The target is a PRD domain-containing protein from Tepidanaerobacter syntrophicus.

Target sequence: MDYMSVVQKEMQLNTEEISELKSFMERLISESQKEGIHFSESRKIAVAAHYISLIRRLKAGEYLPEMDLSAVKSQLDGKIMDIALKSAEPIFSKYNLDVDEREVILIATHIGAAKEEQNKSEINSLEEGKL

Starting antibody Fv, numbered sequentially along each chain: VH: QVQLVQSGAEVKKPGSSVKVSCKASGYALFDFDINWVRQAPGQGLEWIGQIDFFISKTNYNAKFQGRVTITVDKSTTTAYMELSSLRSEDTAVYFCAGSPSFAYSDVLDYWGQGTTVTVSS VL: DIQMTQSPSSLSASVGDRVTITCKASQDINDYLAWYQQKPGKAPKFLIYYLRKFKWGVPDRFSGSGSGTDFTLTISSLQPEDFATYFCQQDYDDPPTFGQGTKLEIK

Modelled complex:
Amino acid sequence: MDYMSVVQKEMQLNTEEISELKSFMERLISESQKEGIHFSESRKIAVAAHYISLIRRLKAGEYLPEMDLSAVKSQLDGKIMDIALKSAEPIFSKYNLDVDEREVILIATHIGAAKEEQNKSEINSLEEGKL
Amino acid sequence: QVQLVQSGAEVKKPGSSVKVSCKASGYALFDFDINWVRQAPGQGLEWIGQIDFFISKTNYNAKFQGRVTITVDKSTTTAYMELSSLRSEDTAVYFCAGSPSFAYSDVLDYWGQGTTVTVSS
Amino acid sequence: DIQMTQSPSSLSASVGDRVTITCKASQDINDYLAWYQQKPGKAPKFLIYYLRKFKWGVPDRFSGSGSGTDFTLTISSLQPEDFATYFCQQDYDDPPTFGQGTKLEIK
């Protein structure tokens, strides 16, 4: 079952949410690929679920709890932050809201996790080839 | 902020089972894997397995495969670890620990307080 | 499984001393290493991930170094609150595995 089907089933997405998720994931994957970053199916599920939670918070007028993200932000490079911003900005614009940097940082952590998972996989393949 | 609160100490007989709970608080459950790690008296740490809260996908240390079951109850934001066929060498402090995605690493950043499980005749 | 071997098993030192703890992996782990601090009766506390990366709020006196199979945690000027057991952990390959620990005692 692909990641879209998993998230639709587990979060009981409505038609609007399916459309928004598809648009977001297409942007996220496309922008990430420009920087050589590819997502596993598990990581696609995780970031997709996060994005639906973001949409639902925005509709409910809810905000993330207070959190100190300065250490997390310092671990993210600017290209990863730019990808996250480009991918998420349209939903803020749709609701006439200023972009919430905390939300962008959290999406960026999924991109960073995908990059790190990919780096471990590439290293393992090179080491196996040496044998 | 994420906090992990575990169930209380257990005294068990060999051959029985124990089920330890780990209640997560804080609203980032989709961003966590919950890991279970144990520490025998005077010894180091041993990873038992993990579960993804969202899809309930598990990954077990082969050493425990067949004796451990890790589950999640999303409605109460609680993870469980059940270890069966208990032996005296399973006497340990059992920890749950989280690796939040916003640190984008597999390190164990948040820890429960631990649950002492004693297996004795 | 990748075995993680720490040395020394225990160490006595005075406040202000420079302390070095080593961790050796049974195979190359490509710098996927973390250090944890554990005080008696408490859960471990994450300290350092991937050489020199720090969790927020970790004192500057803690540093990590090394590569491949050989890694070092250094405390540049030991403080009374640094009395603890320290563990390394690899997260390169499954299962994640820990060193047996180094107990740091203050003279």

Every structure and outcome here is a computer prediction, with nothing measured in a lab.

## Round 1: Heavy 31

In CDR-H1, heavy Asp31 hydrogen-bonds to target His50 and His110. What does Asp31→Asn do?

It is predicted to weaken binding, so the starting design remains the template. No reliable pose emerges, but the histidines may prefer an acidic partner.

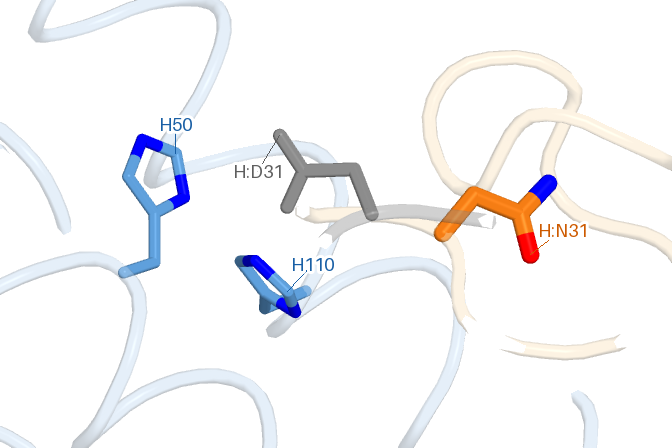
Heavy Asp31→Asn near His50 and His110, with the old side chain gray, the new one orange and target residues blue. The close-ups each come from a single predicted structure, whose polar contacts are dashed; the text goes by what most predictions agree on, which may be fewer bonds.

## Round 2: Both third loops

Heavy Phe102 rests on target Thr109, which heavy Ala103 grazes. Light Tyr92 lies against target Ile123 and hydrogen-bonds to Asn124 and Glu127. What follows from heavy Phe102→Thr and Ala103→Arg with light Tyr92→Asp?

Predicted binding is about unchanged, and the template stays. Heavy Thr102 meets target Ala113, and heavy Arg103 forms a salt bridge with target Glu116. Repulsion between light Asp92 and target Glu127 may offset that gain.

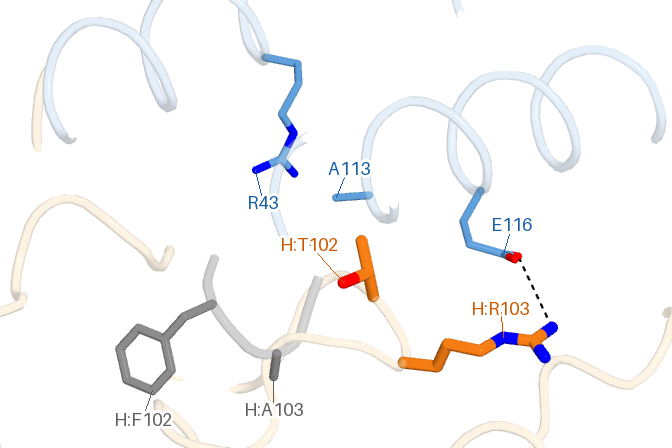
Heavy Phe102→Thr and Ala103→Arg near Arg43, Ala113 and Glu116, with the old binder overlaid on the new pose.

## Round 3: CDR-H3 and CDR-L1

Heavy Ser101 skims target Arg43, Thr109 and His110, heavy Phe102 contacts Thr109, and heavy Asp106 grazes Lys120. Light Tyr32 hydrogen-bonds to target Glu116 and leans on Lys120. How do heavy Ser101→Phe, Phe102→Trp and Asp106→Arg fare with light Tyr32→Phe?

They perform like the template in silico and are dropped. The new heavy rings reach target Arg43, Ala46, His110 and Leu106. However, light Phe32 loses the hydrogen bond and heavy Arg106 faces the positive Lys120, so gains and losses may cancel.

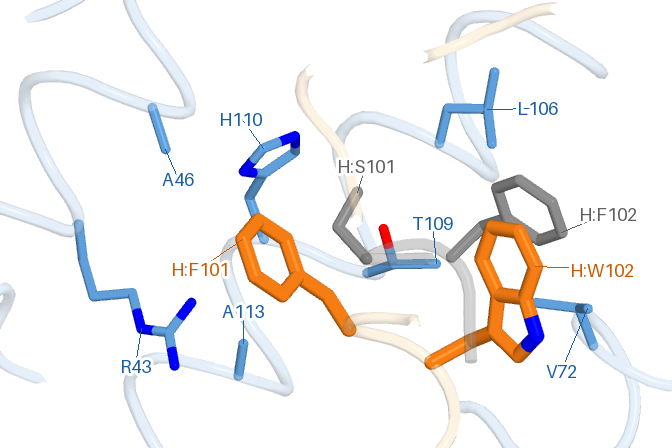
Heavy Phe102→Trp and Ser101→Phe near Arg43, Ala46, Leu106, Thr109 and His110.

## Round 4: Aromatic positions

Heavy Phe54, in CDR-H2, covers target Glu10, Met11, Ile45 and Ala49. Heavy Ala103 grazes target Thr109, heavy Tyr104 contacts Gln75, Leu76 and Gly112, and light Tyr92 meets Ile123, Asn124 and Glu127. What about heavy Phe54→Asn, Ala103→Gln and Tyr104→Asp with light Tyr92→Gly?

This variant is expected to be a weaker binder and is discarded. Its pose is uncertain, though removing three rings probably sacrifices much packing.

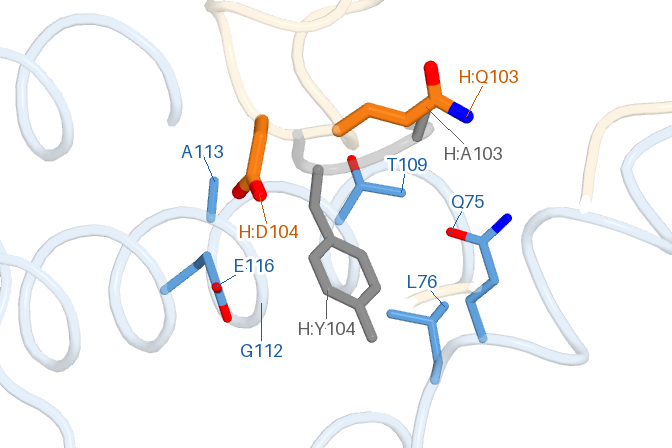
Heavy Tyr104→Asp and Ala103→Gln, overlaid on the earlier pose near Gln75, Leu76, Thr109 and Gly112.

## Round 5: Light 92

Light Tyr92, in CDR-L3, touches target Ile123 and hydrogen-bonds to Asn124 and Glu127. What does Tyr92→Leu do alone?

It is predicted to bind far more tightly and becomes the template. Leu92 nestles against target Lys120, Ile123 and Asn124, with a backbone hydrogen bond to Asn124. Its branched, nonpolar shape seems to fit this helix well enough to outweigh lost hydrogen bonds to target Glu127 and His110.

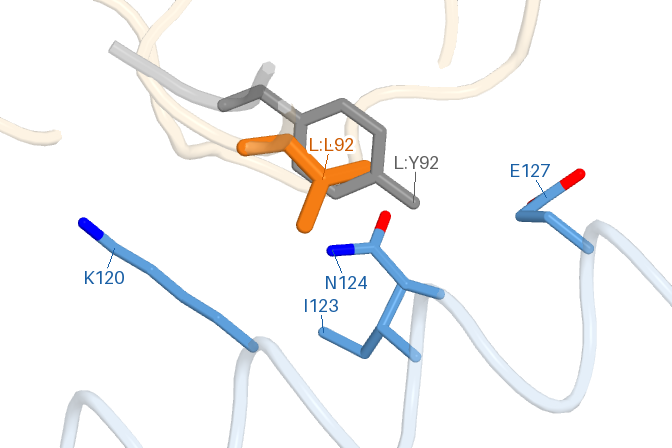
Light Tyr92→Leu near Lys120, Ile123, Asn124 and Glu127.

## Round 6: Around target Lys120

Heavy Ser105 has no steady contact, and light Asp28 sits near the like-charged target Glu127. Light Tyr32 hydrogen-bonds to target Glu116 and contacts Lys120 and Ile123, while light Tyr50, in CDR-L2, hydrogen-bonds to Lys120. What comes of heavy Ser105→Arg with light Asp28→Pro, Tyr32→Leu and Tyr50→Ser?

The set underperforms in silico and is dropped. Heavy Arg105 reaches target Glu116, but both tyrosine hydrogen bonds vanish and light Leu92 slips off Lys120, probably loosening this patch.

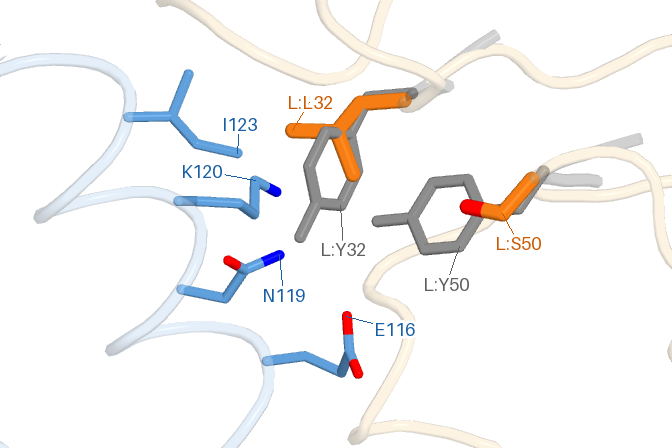
Light Tyr32→Leu and Tyr50→Ser near Glu116, Lys120 and Ile123.

## Round 7: Heavy 54

Heavy Phe54 spans target Glu10, Met11, Ile45 and Ala49. What happens with Phe54→Leu?

Predicted binding holds level, and the template stays. Leu54 keeps only target Met11, suggesting that a smaller hydrophobic side chain can suffice.

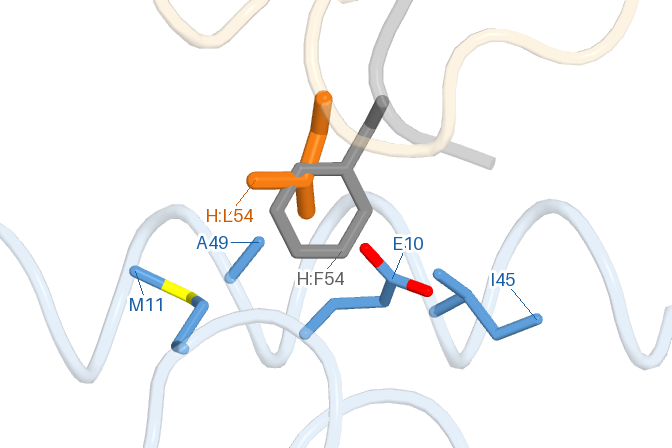
Heavy Phe54→Leu near Glu10, Met11, Ile45 and Ala49.

## Round 8: CDR-H3 and light 92

In the template, heavy Ser101 lacks steady contact, heavy Phe102 brushes target Thr109, and light Leu92 meets Lys120, Ile123 and Asn124. How do heavy Ser101→Leu and Phe102→Arg fare with light Leu92→Phe?

They are predicted to weaken binding and are not kept. Neither new heavy residue engages the target, and light Phe92 retains only Ile123. A ring may fit there less well than leucine, though the edits are not separated.

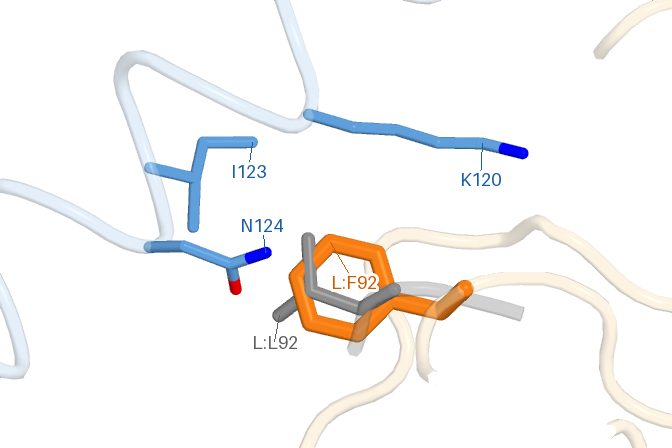
Light Leu92→Phe near Lys120, Ile123 and Asn124.

## Round 9: Three tyrosines

Heavy Tyr27, in CDR-H1, rests on target Pro65. Light Tyr32 and Tyr50 hydrogen-bond to target Glu116 and Lys120, respectively. What follows from heavy Tyr27→Val with light Tyr32→Leu and Tyr50→Pro?

A weaker binder is expected, so the template stands. Heavy Val27 and light Pro50 make no steady contact, and light Leu32 keeps only target Lys120. These shorter side chains probably lack the necessary reach.

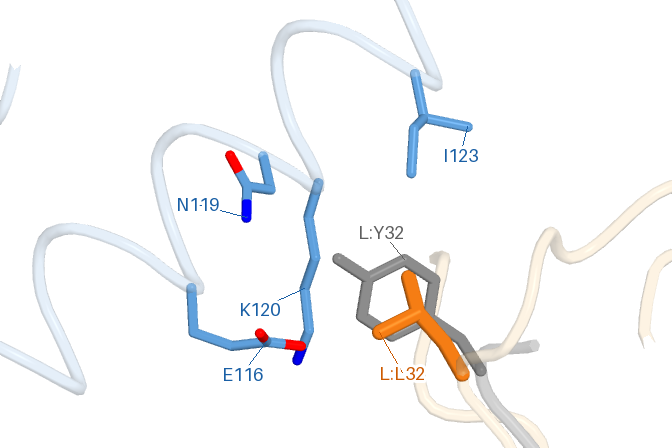
Light Tyr32→Leu near Glu116, Lys120 and Ile123.

## Round 10: Light 32 and 93

Heavy Ser101 has no steady partner, light Tyr32 contacts target Glu116, Lys120 and Ile123, and light Asp93 lies against Asn124. What about heavy Ser101→Ala with light Tyr32→Leu and Asp93→Ile?

The variant is predicted to bind more weakly and is dropped. Heavy Ala101 and light Ile93 only graze the target. As in rounds 6 and 9, light Leu32 lacks the Glu116 bond and light Leu92 leaves Lys120, which casts suspicion on Tyr32→Leu without isolating it.

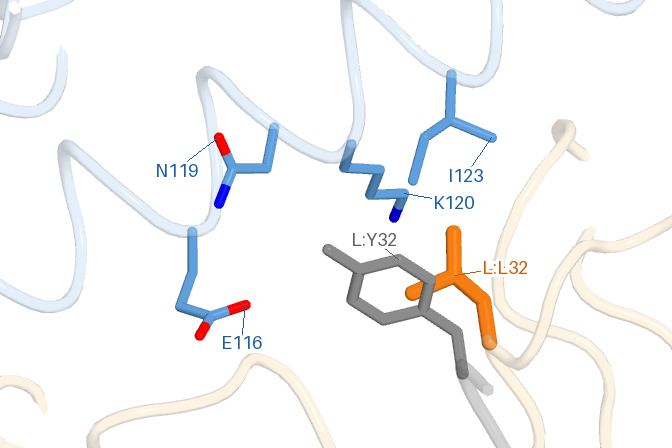
Light Tyr32→Leu beside Glu116, Asn119, Lys120 and Ile123.

## Round 11: CDR-H1 and CDR-H3

Heavy Asp31 and Ser101 currently have no steady contacts, and heavy Phe102 skims target Thr109. What do Asp31→Glu, Ser101→Leu and Phe102→Tyr do together?

They outperform the template in silico and are carried forward. Heavy Glu31 hydrogen-bonds to target His50, plausibly through its longer reach. Heavy Leu101 and Tyr102 make backbone hydrogen bonds with target Arg43 and Thr109, respectively, and the ring meets Leu106 and His110. Any of these could contribute.

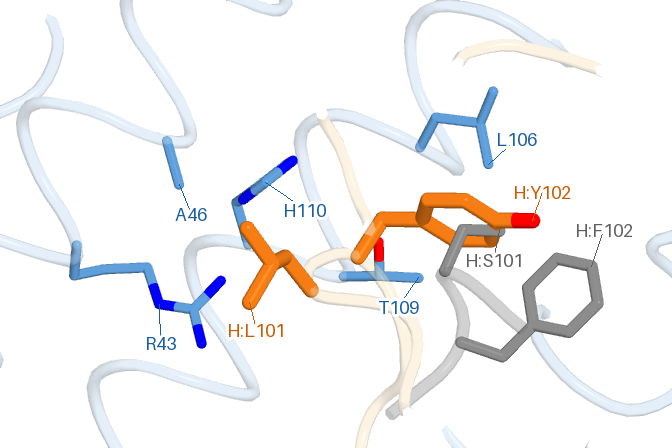
Heavy Phe102→Tyr and Ser101→Leu near Arg43, Leu106, Thr109 and His110, with the old binder overlaid on the new pose.

## Round 12: Three separate patches

Heavy Tyr27 now hydrogen-bonds to target Arg57 and contacts Leu64 and Pro65. Heavy Phe54 covers the target's Met11 patch, and light Leu92 meets Lys120, Ile123 and Asn124. How do heavy Tyr27→Ile and Phe54→Gly fare with light Leu92→Asn?

Predicted binding is far weaker, and the template stays. No dependable pose forms, perhaps because all three patches lose hydrophobic surface at once.

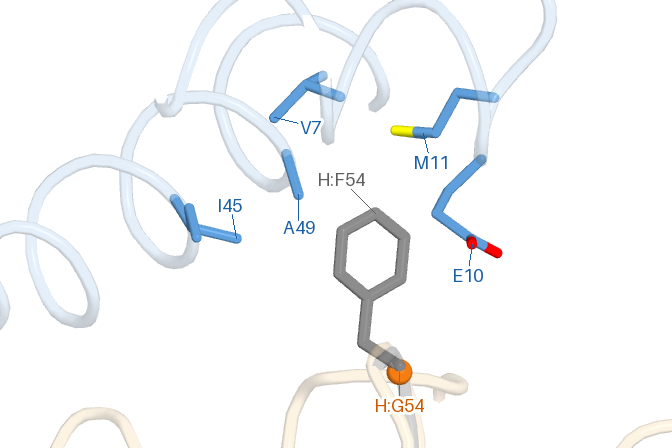
Heavy Phe54→Gly, overlaid on the earlier pose near Glu10, Met11, Ile45 and Ala49.

## Round 13: Along CDR-H3

Heavy Tyr102 engages target Leu106, Thr109 and His110, while heavy Ala103 grazes Thr109 and Ala113. Heavy Tyr104 contacts target Leu76 and Gly112, and heavy Asp106 forms a salt bridge with Lys120. What comes of Tyr102→Trp, Ala103→Leu, Tyr104→Ile and Asp106→Arg?

The set underperforms in silico and is discarded. Heavy Trp102 preserves its contacts and Leu103 stays marginal. Heavy Ile104 and Arg106 disengage, making the lost packing and salt bridge the likelier causes.

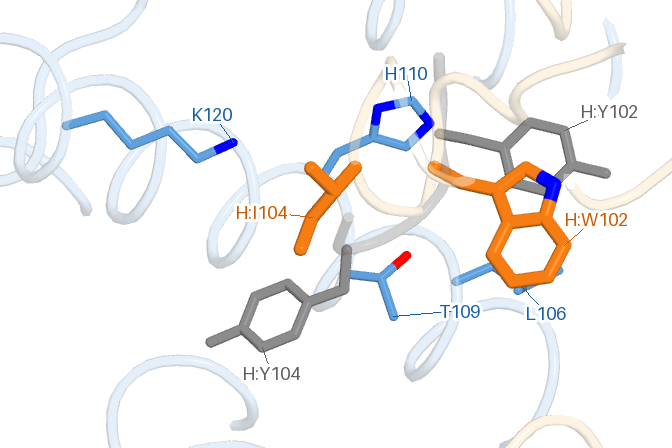
Heavy Tyr104→Ile and Tyr102→Trp near Leu106, Thr109, His110 and Lys120, with the old binder overlaid on the new pose.

## Round 14: Light 31

Light Asp31, in CDR-L1, has no steady target contact. What does Asp31→Glu do?

Predicted binding is essentially the same, so the template stands. Light Glu31 also finds no partner, which probably explains the indifference.

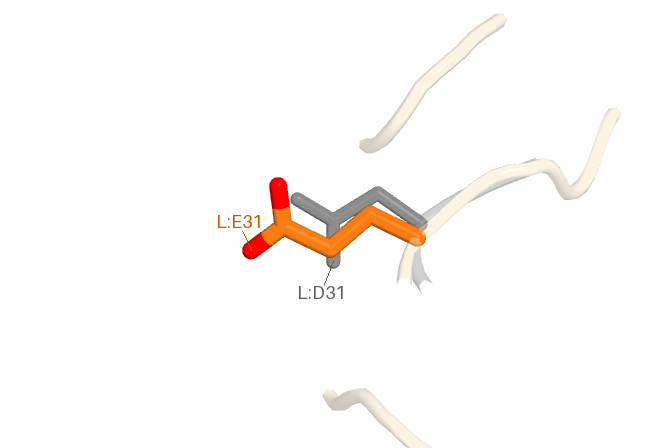
Light Asp31→Glu, with no target residue close enough to draw.

## Round 15: Rings and branches

Heavy Phe54 covers the target's Met11 patch, heavy Leu101 has a backbone bond with Arg43, and light Tyr32 engages Glu116 and Lys120. What about heavy Phe54→Tyr and Leu101→Ile with light Tyr32→Ile?

This is expected to be a much weaker binder and is dropped. Without a trustworthy pose the cause is unclear, though light Ile32 cannot supply the tyrosine's hydrogen bond.

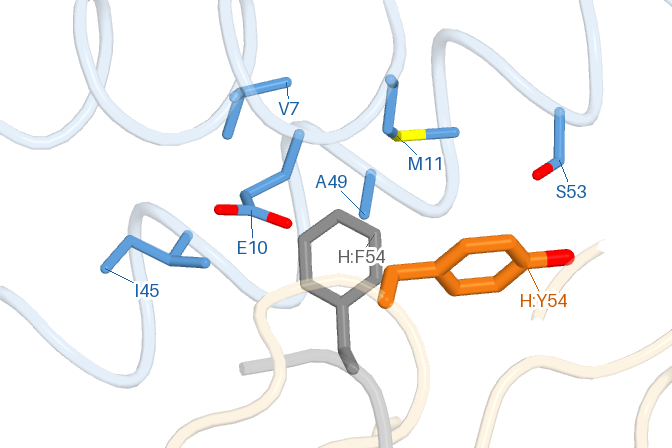
Heavy Phe54→Tyr near Glu10, Met11, Ile45 and Ala49.

## Round 16: Interface edges

Heavy Ala103 brushes target Thr109 and Ala113, and light Asp93 rests against Asn124. Heavy Asp109, in CDR-H3, and light Asp31 lack steady contacts. How do heavy Ala103→Leu and Asp109→Leu fare with light Asp31→Glu and Asp93→Ser?

They are predicted to strengthen binding and enter the template. Light Ser93 hydrogen-bonds to target Asn124, while heavy Leu103 only skims Val72 and Thr109, and the other two stay unengaged. Elsewhere, heavy Phe30 gains target Ser53, heavy Tyr104 gains Gln75, and light Leu51 gains Glu116. The new bond or a subtle repositioning may be responsible.

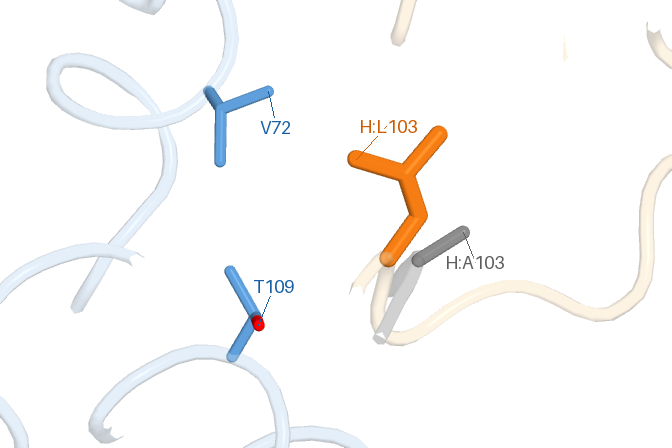
Heavy Ala103→Leu near Val72 and Thr109.

## The final design

The best design combines rounds 5, 11 and 16. It has a confidently modelled interface and is predicted to bind far more tightly than the start.

Final sequence: VH: QVQLVQSGAEVKKPGSSVKVSCKASGYALFEFDINWVRQAPGQGLEWIGQIDFFISKTNYNAKFQGRVTITVDKSTTTAYMELSSLRSEDTAVYFCAGSPLYLYSDVLLYWGQGTTVTVSS VL: DIQMTQSPSSLSASVGDRVTITCKASQDINEYLAWYQQKPGKAPKFLIYYLRKFKWGVPDRFSGSGSGTDFTLTISSLQPEDFATYFCQQDLSDPPTFGQGTKLEIK

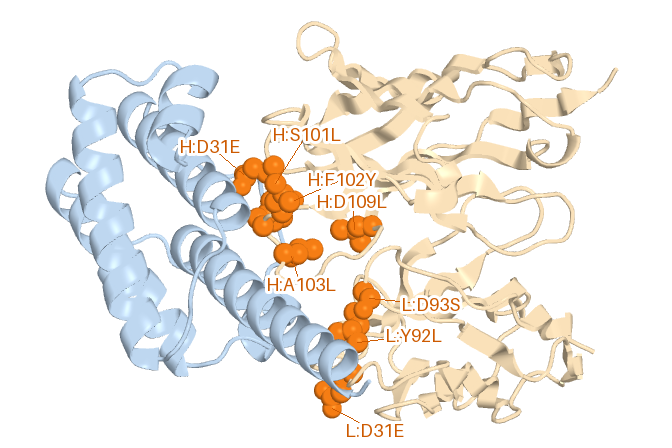
The final complex, with the target pale blue, the binder pale orange and side chains that differ from the start as orange spheres.

Against the target helix bearing Lys120, Ile123 and Asn124, the predictions favor leucine at light 92, the only edit shown to help alone. Nearby, they favor light Tyr32 for target Glu116, heavy Asp106 for Lys120 and a small polar residue at light 93 for Asn124.

Elsewhere, the favored pattern is an acid at heavy 31 for target His50 and phenylalanine or leucine at heavy 54 for Met11. Aromatic rings suit heavy 27 by target Pro65, heavy 102 by Leu106 and heavy 104 by Leu76, with leucine alongside at heavy 101. Most of these preferences come from grouped edits and are less certain.

The predictions disfavor asparagine at heavy 31, aliphatic replacements for light Tyr32 and stripping several hydrophobic contacts at once. Like charges beside target Lys120 or Glu127 come with no predicted gain.